Binding an aromatic surface of an HNH endonuclease with a nanobody

The site considered here, on an HNH endonuclease, posed a problem of shape and polarity. Its β-strands and neighbouring loops presented phenylalanine and leucine side chains, bordered by charged residues and a helical stretch. A binder had to cover these nonpolar groups while leaving polar atoms access to water or to a partner.

Target sequence: MTALTFFDTISCIEIKEIQMEKYNVKLMNNEKGYLNSFKNELGEKFLFLGFKEERNNFKSEFTKEEIKAIDERYLEFIEEI

Starting nanobody sequence: EVQLVESGGGLVQAGGSLRLSCAASGRGFTFVAMGWFRQAPGKERTFVARIDILGGSTYYADSVKGRFTISRDNAKNTVYLQMNSLKPEDTAIYYCAALVVLENYEVKYYWGQGTQVTVSS

Here is the predicted structure of the unmutated complex.
């Protein structure tokens, strides 16, 4: 009984992690060609091209849903992490 | 370092038009957005218009929507503010601003020296 309940919990976690799968978006063929975003102190979101790696307040890894909300065409340029 | 140089200010009658320009120069950074702020005498500097470099989205303060248009020259680091149907309330020093990301990933605003716009009734 306990083991079966544990497996049910794991299945829910696995589904959520699949939905949270993240990608880089490469828009230019150089090391600073990756989509990045950040928010200012007022919560306004900004986009720029930068490095692949995330730093502090800069986001460079996105779910497919997040990428689609930015620009559906960017889905053609995703790279697995 | 980023340098911003405004031009195009002056004296104009109400109902008239002016076009402001802002030329950006410098190296070692990525432009994120460029825009305009204004400061009337005795008041705080307030937002006027912004254009985002990636994607080209534009944003305007409510007080200027439909009268002002921000645009960018894709071949140059220059932004423009076309100001139509000017009102005495638009009288202010207009500042160009640029939001950049430096190579050390510091986010920084840079400002021009300002250009005076005076709208007479």
């Amino acid at each position: 009984m306990t083991a079966l309940t544990f497996f049910d919990t794991i299945s829910c976690i696995e589904i959520k992690e699949i939905q949270m799968e993240k990608y880089n978006v490469k828009l230019m063929n150089n090391e600073k060609g990756y989509l990045n975003s950040f928010k200012n102190e007022l919560g306004e979101k900004f986009l720029f091209l930068g490095f692949k790696e995330e730093r502090n307040n800069f986001k460079s890894e996105f779910t497919k849903e997040e990428i689609k909300a930015i620009d559906e065409r960017y889905l053609e340029f995703i790279e697995e992490i | 370092e980023v340098q911003l140089v405004e031009s195009g200010g002056g004296l104009v009658q109400a109902g008239g038009s002016l076009r402001l320009s802002c030329a950006a120069s410098g190296r070692g950074f990525t432009f994120v957005a460029m825009g305009w702020f204004r400061q009337a005498p005795g008041k705080e500097r307030t937002f006027v218009a912004r254009i985002d470099i990636l994607g080209g989205s534009t944003y305007y303060a409510d007080s200027v929507k439909g009268r002002f248009t921000i645009s960018r020259d894709n071949a140059k680091n220059t932004v423009y503010l076309q100001m139509n149907s000017l009102k005495p309330e638009d009288t202010a020093i207009y500042y160009c601003a640029a939001l950049v990301v430096l190579e050390n990933y510091e986010v920084k605003y840079y400002w021009g020296q300002g250009t005076q716009v005076t709208v007479s009734s």

Residues are numbered sequentially along each chain, rather than by an antibody scheme. All structures and outcomes were computed, and no affinity was measured.

In the starting model, nanobody Thr30, Val32 and Ala33 (CDR1) lay against a patch formed by target Phe38, Phe46 and Phe48. In CDR2, Arg50 formed a salt bridge with target Glu44, and Leu54 rested on the strand from Leu47 to Leu49. CDR3 contributed Leu99, Val101, Tyr105 and Val107, extending the interface to target Phe51, Arg55 and Phe58. Each candidate was made from, and compared with, the best design so far. Changes always refer to the nanobody.

1. The first candidate combined V32K, L54R and V101G, and predicted affinity decreased sharply. No reliable binding pose emerged. Val32, Leu54 and Val101 had all touched target Phe48, so the changes plausibly brought charges to a nonpolar surface while removing some of its cover. Their individual effects could not be separated.

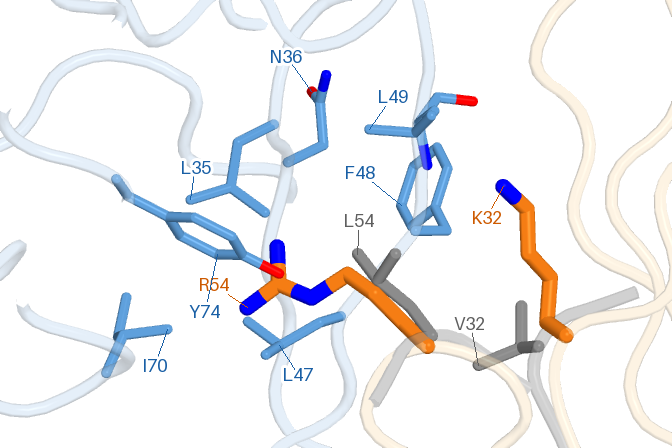
L54R and V32K laid onto the earlier pose near target Leu47, Phe48 and Leu49, with old side chains gray, new ones orange and target residues blue. In every panel, a dashed line is a polar contact in that particular model; a bond that most other predictions lack is treated as absent in the text.

2. R50Y, D52Y and L54M together produced a large decrease in predicted affinity. The complex could not be modelled with confidence. Tyrosine could not reproduce the salt bridge from Arg50 to target Glu44, and a second ring at position 52, where aspartate had only grazed target Phe46, may have crowded CDR2.

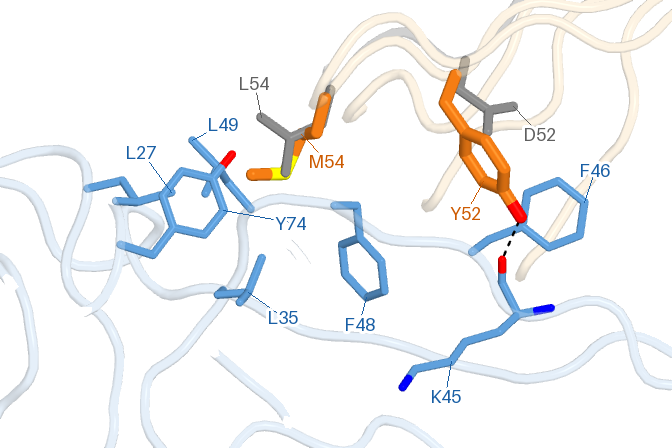
L54M and D52Y near target Phe46, Phe48 and Leu49.

3. With R50Q, Y105L and Y109K, predicted affinity fell steeply. The pose was uncertain, leaving only the old contacts as a guide. Glutamine lacked the charge of Arg50, while leucine lacked the ring and hydroxyl of Tyr105, which had lain against target Phe51, Arg55 and Phe58 and hydrogen-bonded to the Phe51 backbone. Tyr109 had scarcely reached target Asn40.

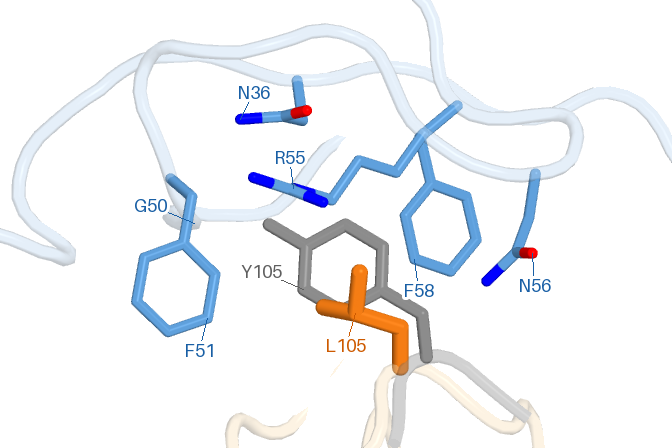
Y105L beside target Phe51, Arg55 and Phe58.

4. Pairing R50E with V107I greatly decreased predicted affinity. No dependable pose was found. Isoleucine added just a methylene group where Val107 had met target Phe38 and Phe58. The charge reversal opposite target Glu44, which could turn attraction into repulsion, seemed the likelier cause but was not isolated.

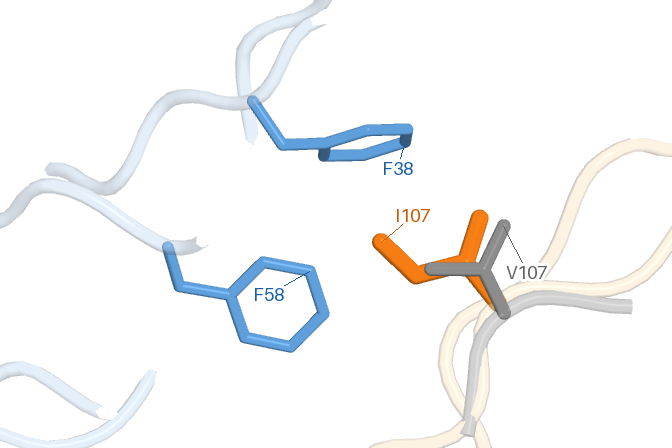
V107I laid onto the earlier pose beside target Phe38 and Phe58.

5. For T30K, V32P and L54F, predicted affinity was much lower. Lys30 made no persistent contact where threonine had touched target Phe48. Pro32 kept Phe48 but lost Phe38 and Phe46, and Phe54 kept target Leu47 and Leu49 but lost Phe48. New contacts from nanobody Val101 to Phe38 and from Tyr105 to Phe48 apparently did not make up for the thinner coverage.

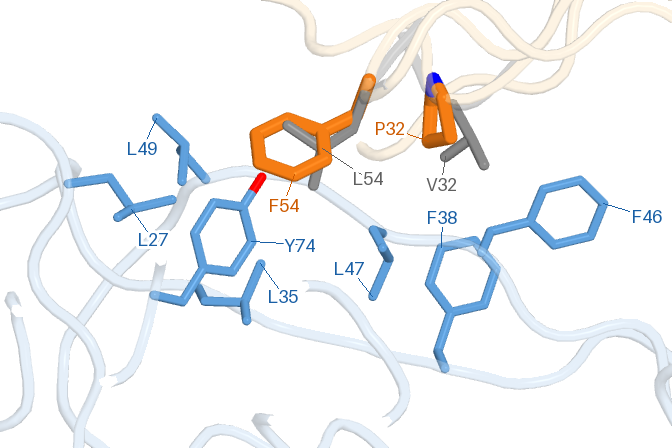
L54F and V32P near target Phe38, Phe46, Leu47 and Leu49, with the old binder laid onto the new pose.

6. L54G alone caused a large decrease in predicted affinity. The model no longer settled on a credible pose. Glycine removed the side chain that had covered target Leu47, Phe48 and Leu49, and may also have loosened the loop. This implicated Leu54 directly as a support of the interface.

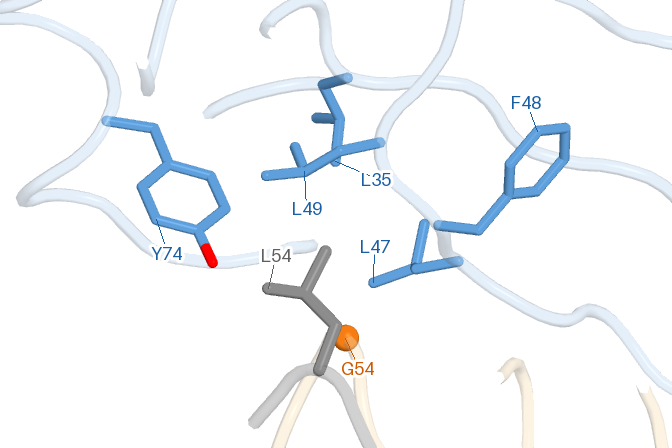
L54G near target Leu47, Phe48 and Leu49.

7. The combination V32M, L54V and V101L sharply decreased predicted affinity. Although no trustworthy pose remained, all the replacements were hydrophobic, which suggested that shape mattered too. Methionine and leucine may have overfilled the space beside target Phe48, or valine may have fallen short of the strand that Leu54 had reached.

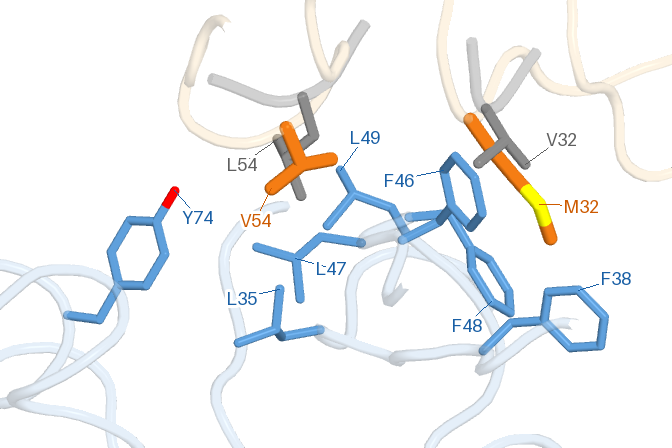
L54V and V32M near target Phe38, Phe46, Phe48 and Leu49.

8. When V32D was introduced by itself, predicted affinity dropped substantially. Its placement on the target was unresolved. Val32 had nestled among target Phe38, Phe46 and Phe48, where a carboxylate would probably shed water without finding a partner. Together with the lysine, proline and methionine candidates, this pointed to a need for a compact, nonpolar side chain shaped like valine.

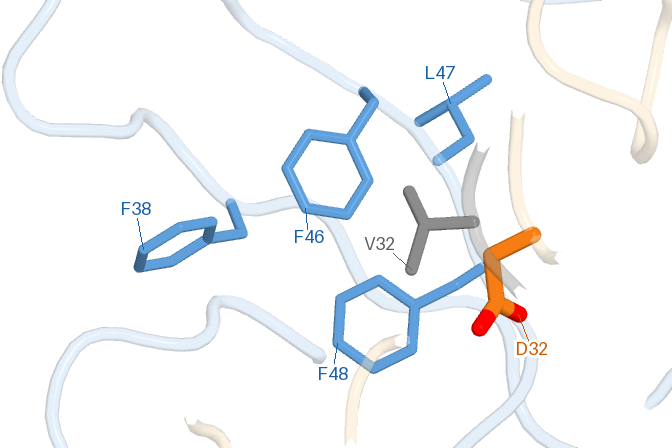
V32D among target Phe38, Phe46 and Phe48.

9. With G55L, predicted affinity increased. Gly55 in CDR2 had made no lasting contact, whereas leucine reached target Leu47, Asp71 and Tyr74. It appeared to fill unused space between strand and helix, burying additional nonpolar surface. This candidate became the best design so far.

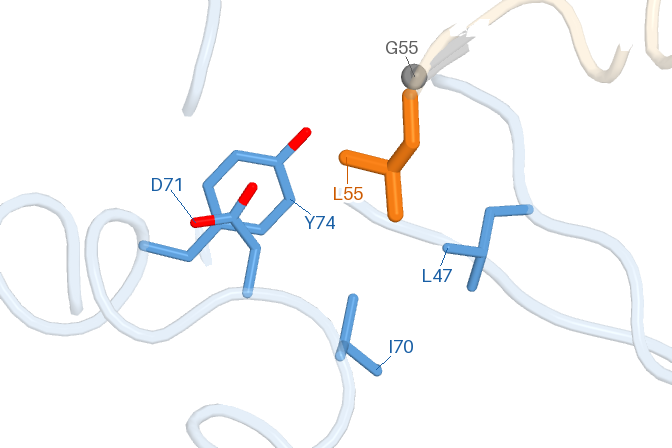
G55L beside target Leu47, Ile70, Asp71 and Tyr74.

10. R50Y, L99I and Y109I lowered predicted affinity by a large margin. No convincing pose was obtained. The arginine that paired with target Glu44 was again removed, and β-branching at position 99 may have disturbed the fit that leucine had made with target Phe38 and Phe46. Tyr109 had offered little contact to lose.

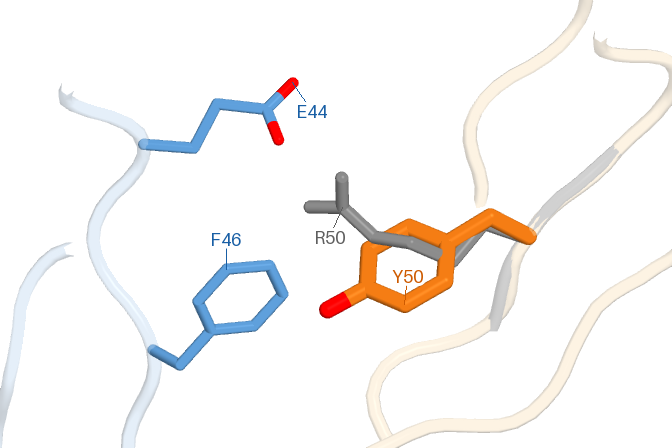
R50Y laid onto the earlier pose beside target Glu44 and Phe46.

11. Y105F with V107I left predicted affinity essentially unchanged. Phe105 lost the hydrogen bond to the target Phe51 backbone and the contact with Phe48. It still lay against Phe51, Arg55 and Phe58, and its backbone remained hydrogen-bonded to target Asn56. Ile107, like valine, touched Phe38 and Phe58. The hydroxyl therefore seemed dispensable in this pairing, and neither change was kept.

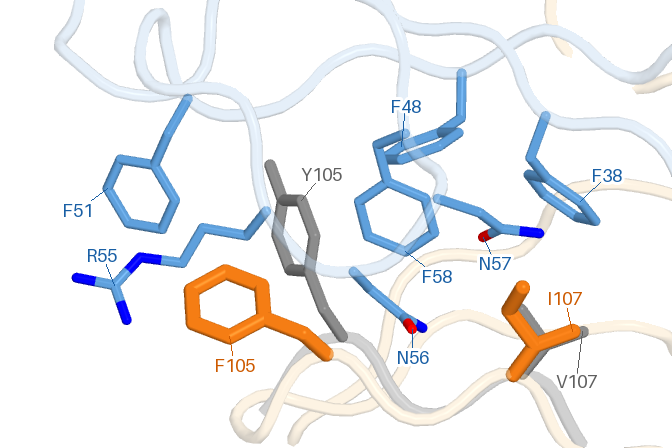
Y105F and V107I near target Phe38, Phe51, Arg55 and Phe58.

12. An increase in predicted affinity followed F29V, L102T and V107T. Positions 29 and 102 had no stable contact with the target before or after, and Thr107, similar in shape to valine, preserved the contacts with target Phe38 and Phe58. The contacts thus did not explain the gain. All three changes were carried forward.

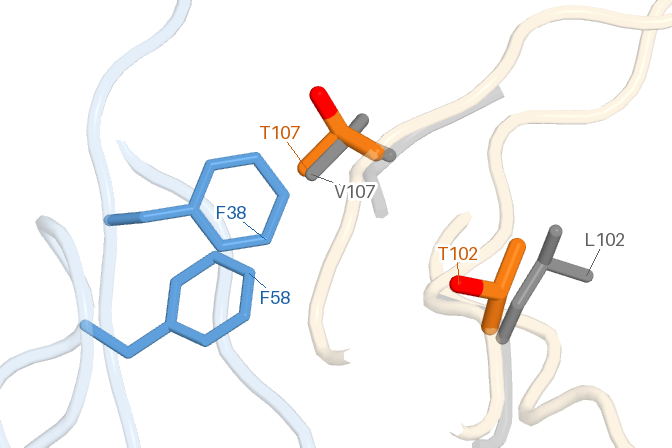
V107T and L102T, shown with target Phe38 and Phe58.

13. N104S made no appreciable difference to predicted affinity. Both asparagine and serine merely brushed target Asn56, consistent with a peripheral position in CDR3. Nanobody Val101 gained a contact with target Phe38 without evident benefit, and the change was not retained.

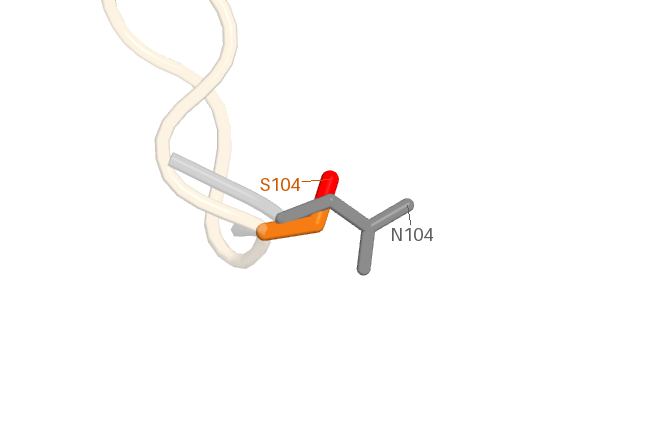
N104S, with no target residue close enough to be drawn.

14. Combining S57R with N104S also kept predicted affinity about level. Ser57 in CDR2 had not engaged the target, but the longer arginine hydrogen-bonded to the backbone of target Ile70. Nanobody Leu55 regained its intermittent contact with target Asp71, and position 104 stayed marginal. An exposed hydrogen bond competes with water, which may have limited its value. The best design so far was unchanged.

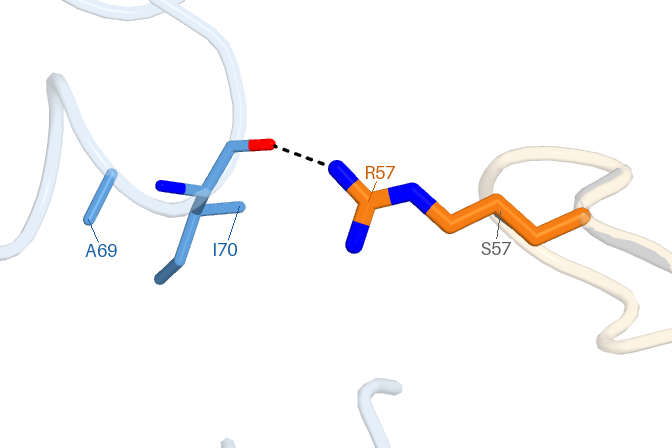
S57R beside target Ala69 and Ile70.

15. Predicted affinity decreased greatly with T30F, R50Q and T107F. The binding geometry could not be established. Bulky rings replaced threonines that had fitted against target Phe48 (position 30) and against Phe38 and Phe58 (position 107). Crowding, loss of the salt bridge to target Glu44, or both could have been responsible.

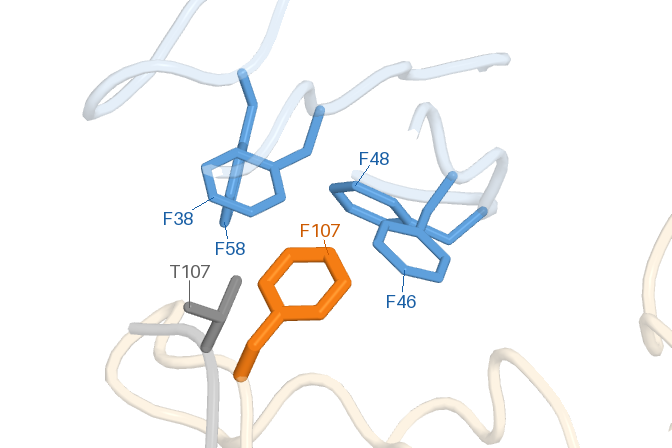
T107F near target Phe38, Phe46, Phe48 and Phe58.

16. S57R together with Y109T increased predicted affinity. Arg57 again hydrogen-bonded to the target Ile70 backbone, and nanobody Leu55 added contacts with Ile70 and Asp71. Thr109 gave up the faint contact that tyrosine had made with target Asn40. Closer engagement of the helix may have helped, but S57R had brought no gain alongside N104S, so the improvement could be assigned only to the pair. Both changes were kept.

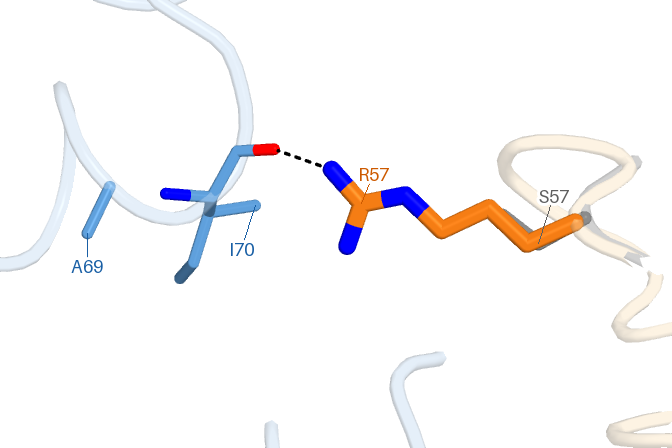
S57R next to target Ala69 and Ile70.

17. The single change A33I led to a large decrease in predicted affinity. Isoleucine touched target Phe46, as alanine had, but nanobody Arg50 lost its contact with that ring, and Leu55 lost target Ile70 and Asp71. Although nanobody Leu54 recovered a contact with Phe48, the larger side chain seemed to act as a wedge that shifted CDR2.

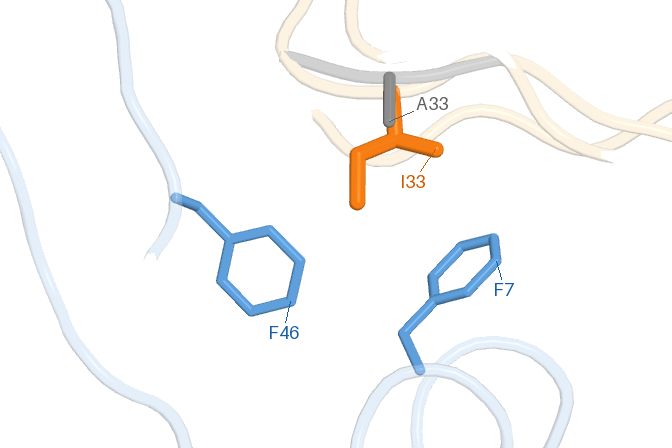
A33I near target Phe7 and Phe46, with the old binder laid onto the new pose.

18. With R50V and Y105W, predicted affinity decreased steeply. Val50 reached neither target Glu44 nor Phe46, and nanobody Leu55 lost target Ile70 and Asp71. Trp105 kept the contacts with target Phe51, Arg55 and Phe58 and the backbone bond to Asn56, while losing Phe48 and the hydrogen bond to Phe51. Phe105 had shown the same pattern without penalty, making R50V the stronger suspect, although the bulk of tryptophan could have contributed.

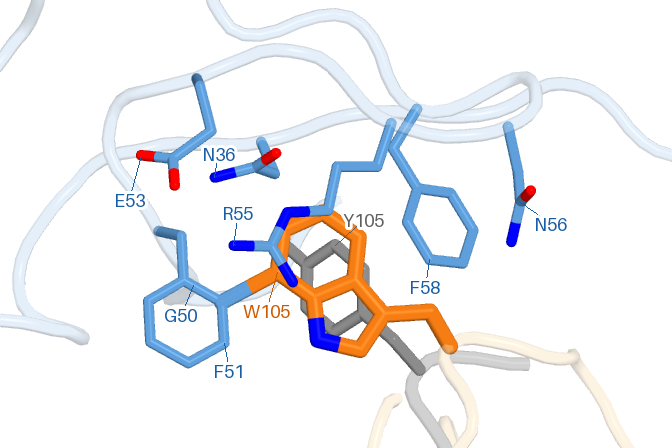
Y105W beside target Phe51, Arg55, Asn56 and Phe58.

The best design overall was candidate 16, which carried F29V, G55L, S57R, L102T, V107T and Y109T. Its predicted affinity was far higher than that of the starting nanobody, and its interface was modelled with confidence.

Final sequence: EVQLVESGGGLVQAGGSLRLSCAASGRGVTFVAMGWFRQAPGKERTFVARIDILLGRTYYADSVKGRFTISRDNAKNTVYLQMNSLKPEDTAIYYCAALVVTENYETKTYWGQGTQVTVSS

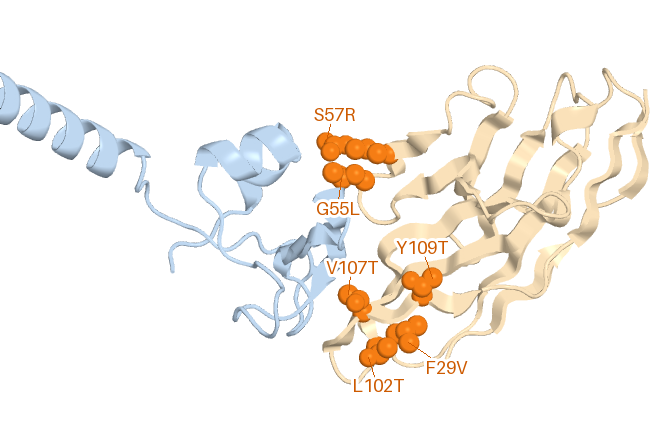
The final complex, with the target pale blue, the binder pale orange and side chains that differ from the start as orange spheres.

The predictions favored a close fit of small and medium side chains over target Phe38, Phe46, Phe48 and Phe58. On the nanobody, this meant valine at 32 and alanine at 33, supported by Thr30, Leu99 and Val101, which were never varied alone. Position 107 accommodated valine, isoleucine or threonine. Along the target strand and helix, the models favored leucine at both 54 and 55, with Leu55 providing the only gain traced to a single change.

They also favored an aromatic ring at nanobody position 105, either tyrosine or phenylalanine, against target Phe51, Arg55 and Phe58. Arginine was preferred at 50, opposite target Glu44: every candidate lacking it had far lower predicted affinity, though each carried other changes. Arg57 could reach the target Ile70 backbone, but its benefit appeared only together with Thr109. The changes the predictions most clearly advised against were adding charge at 32, adding bulk at 33 and removing the side chain at 54.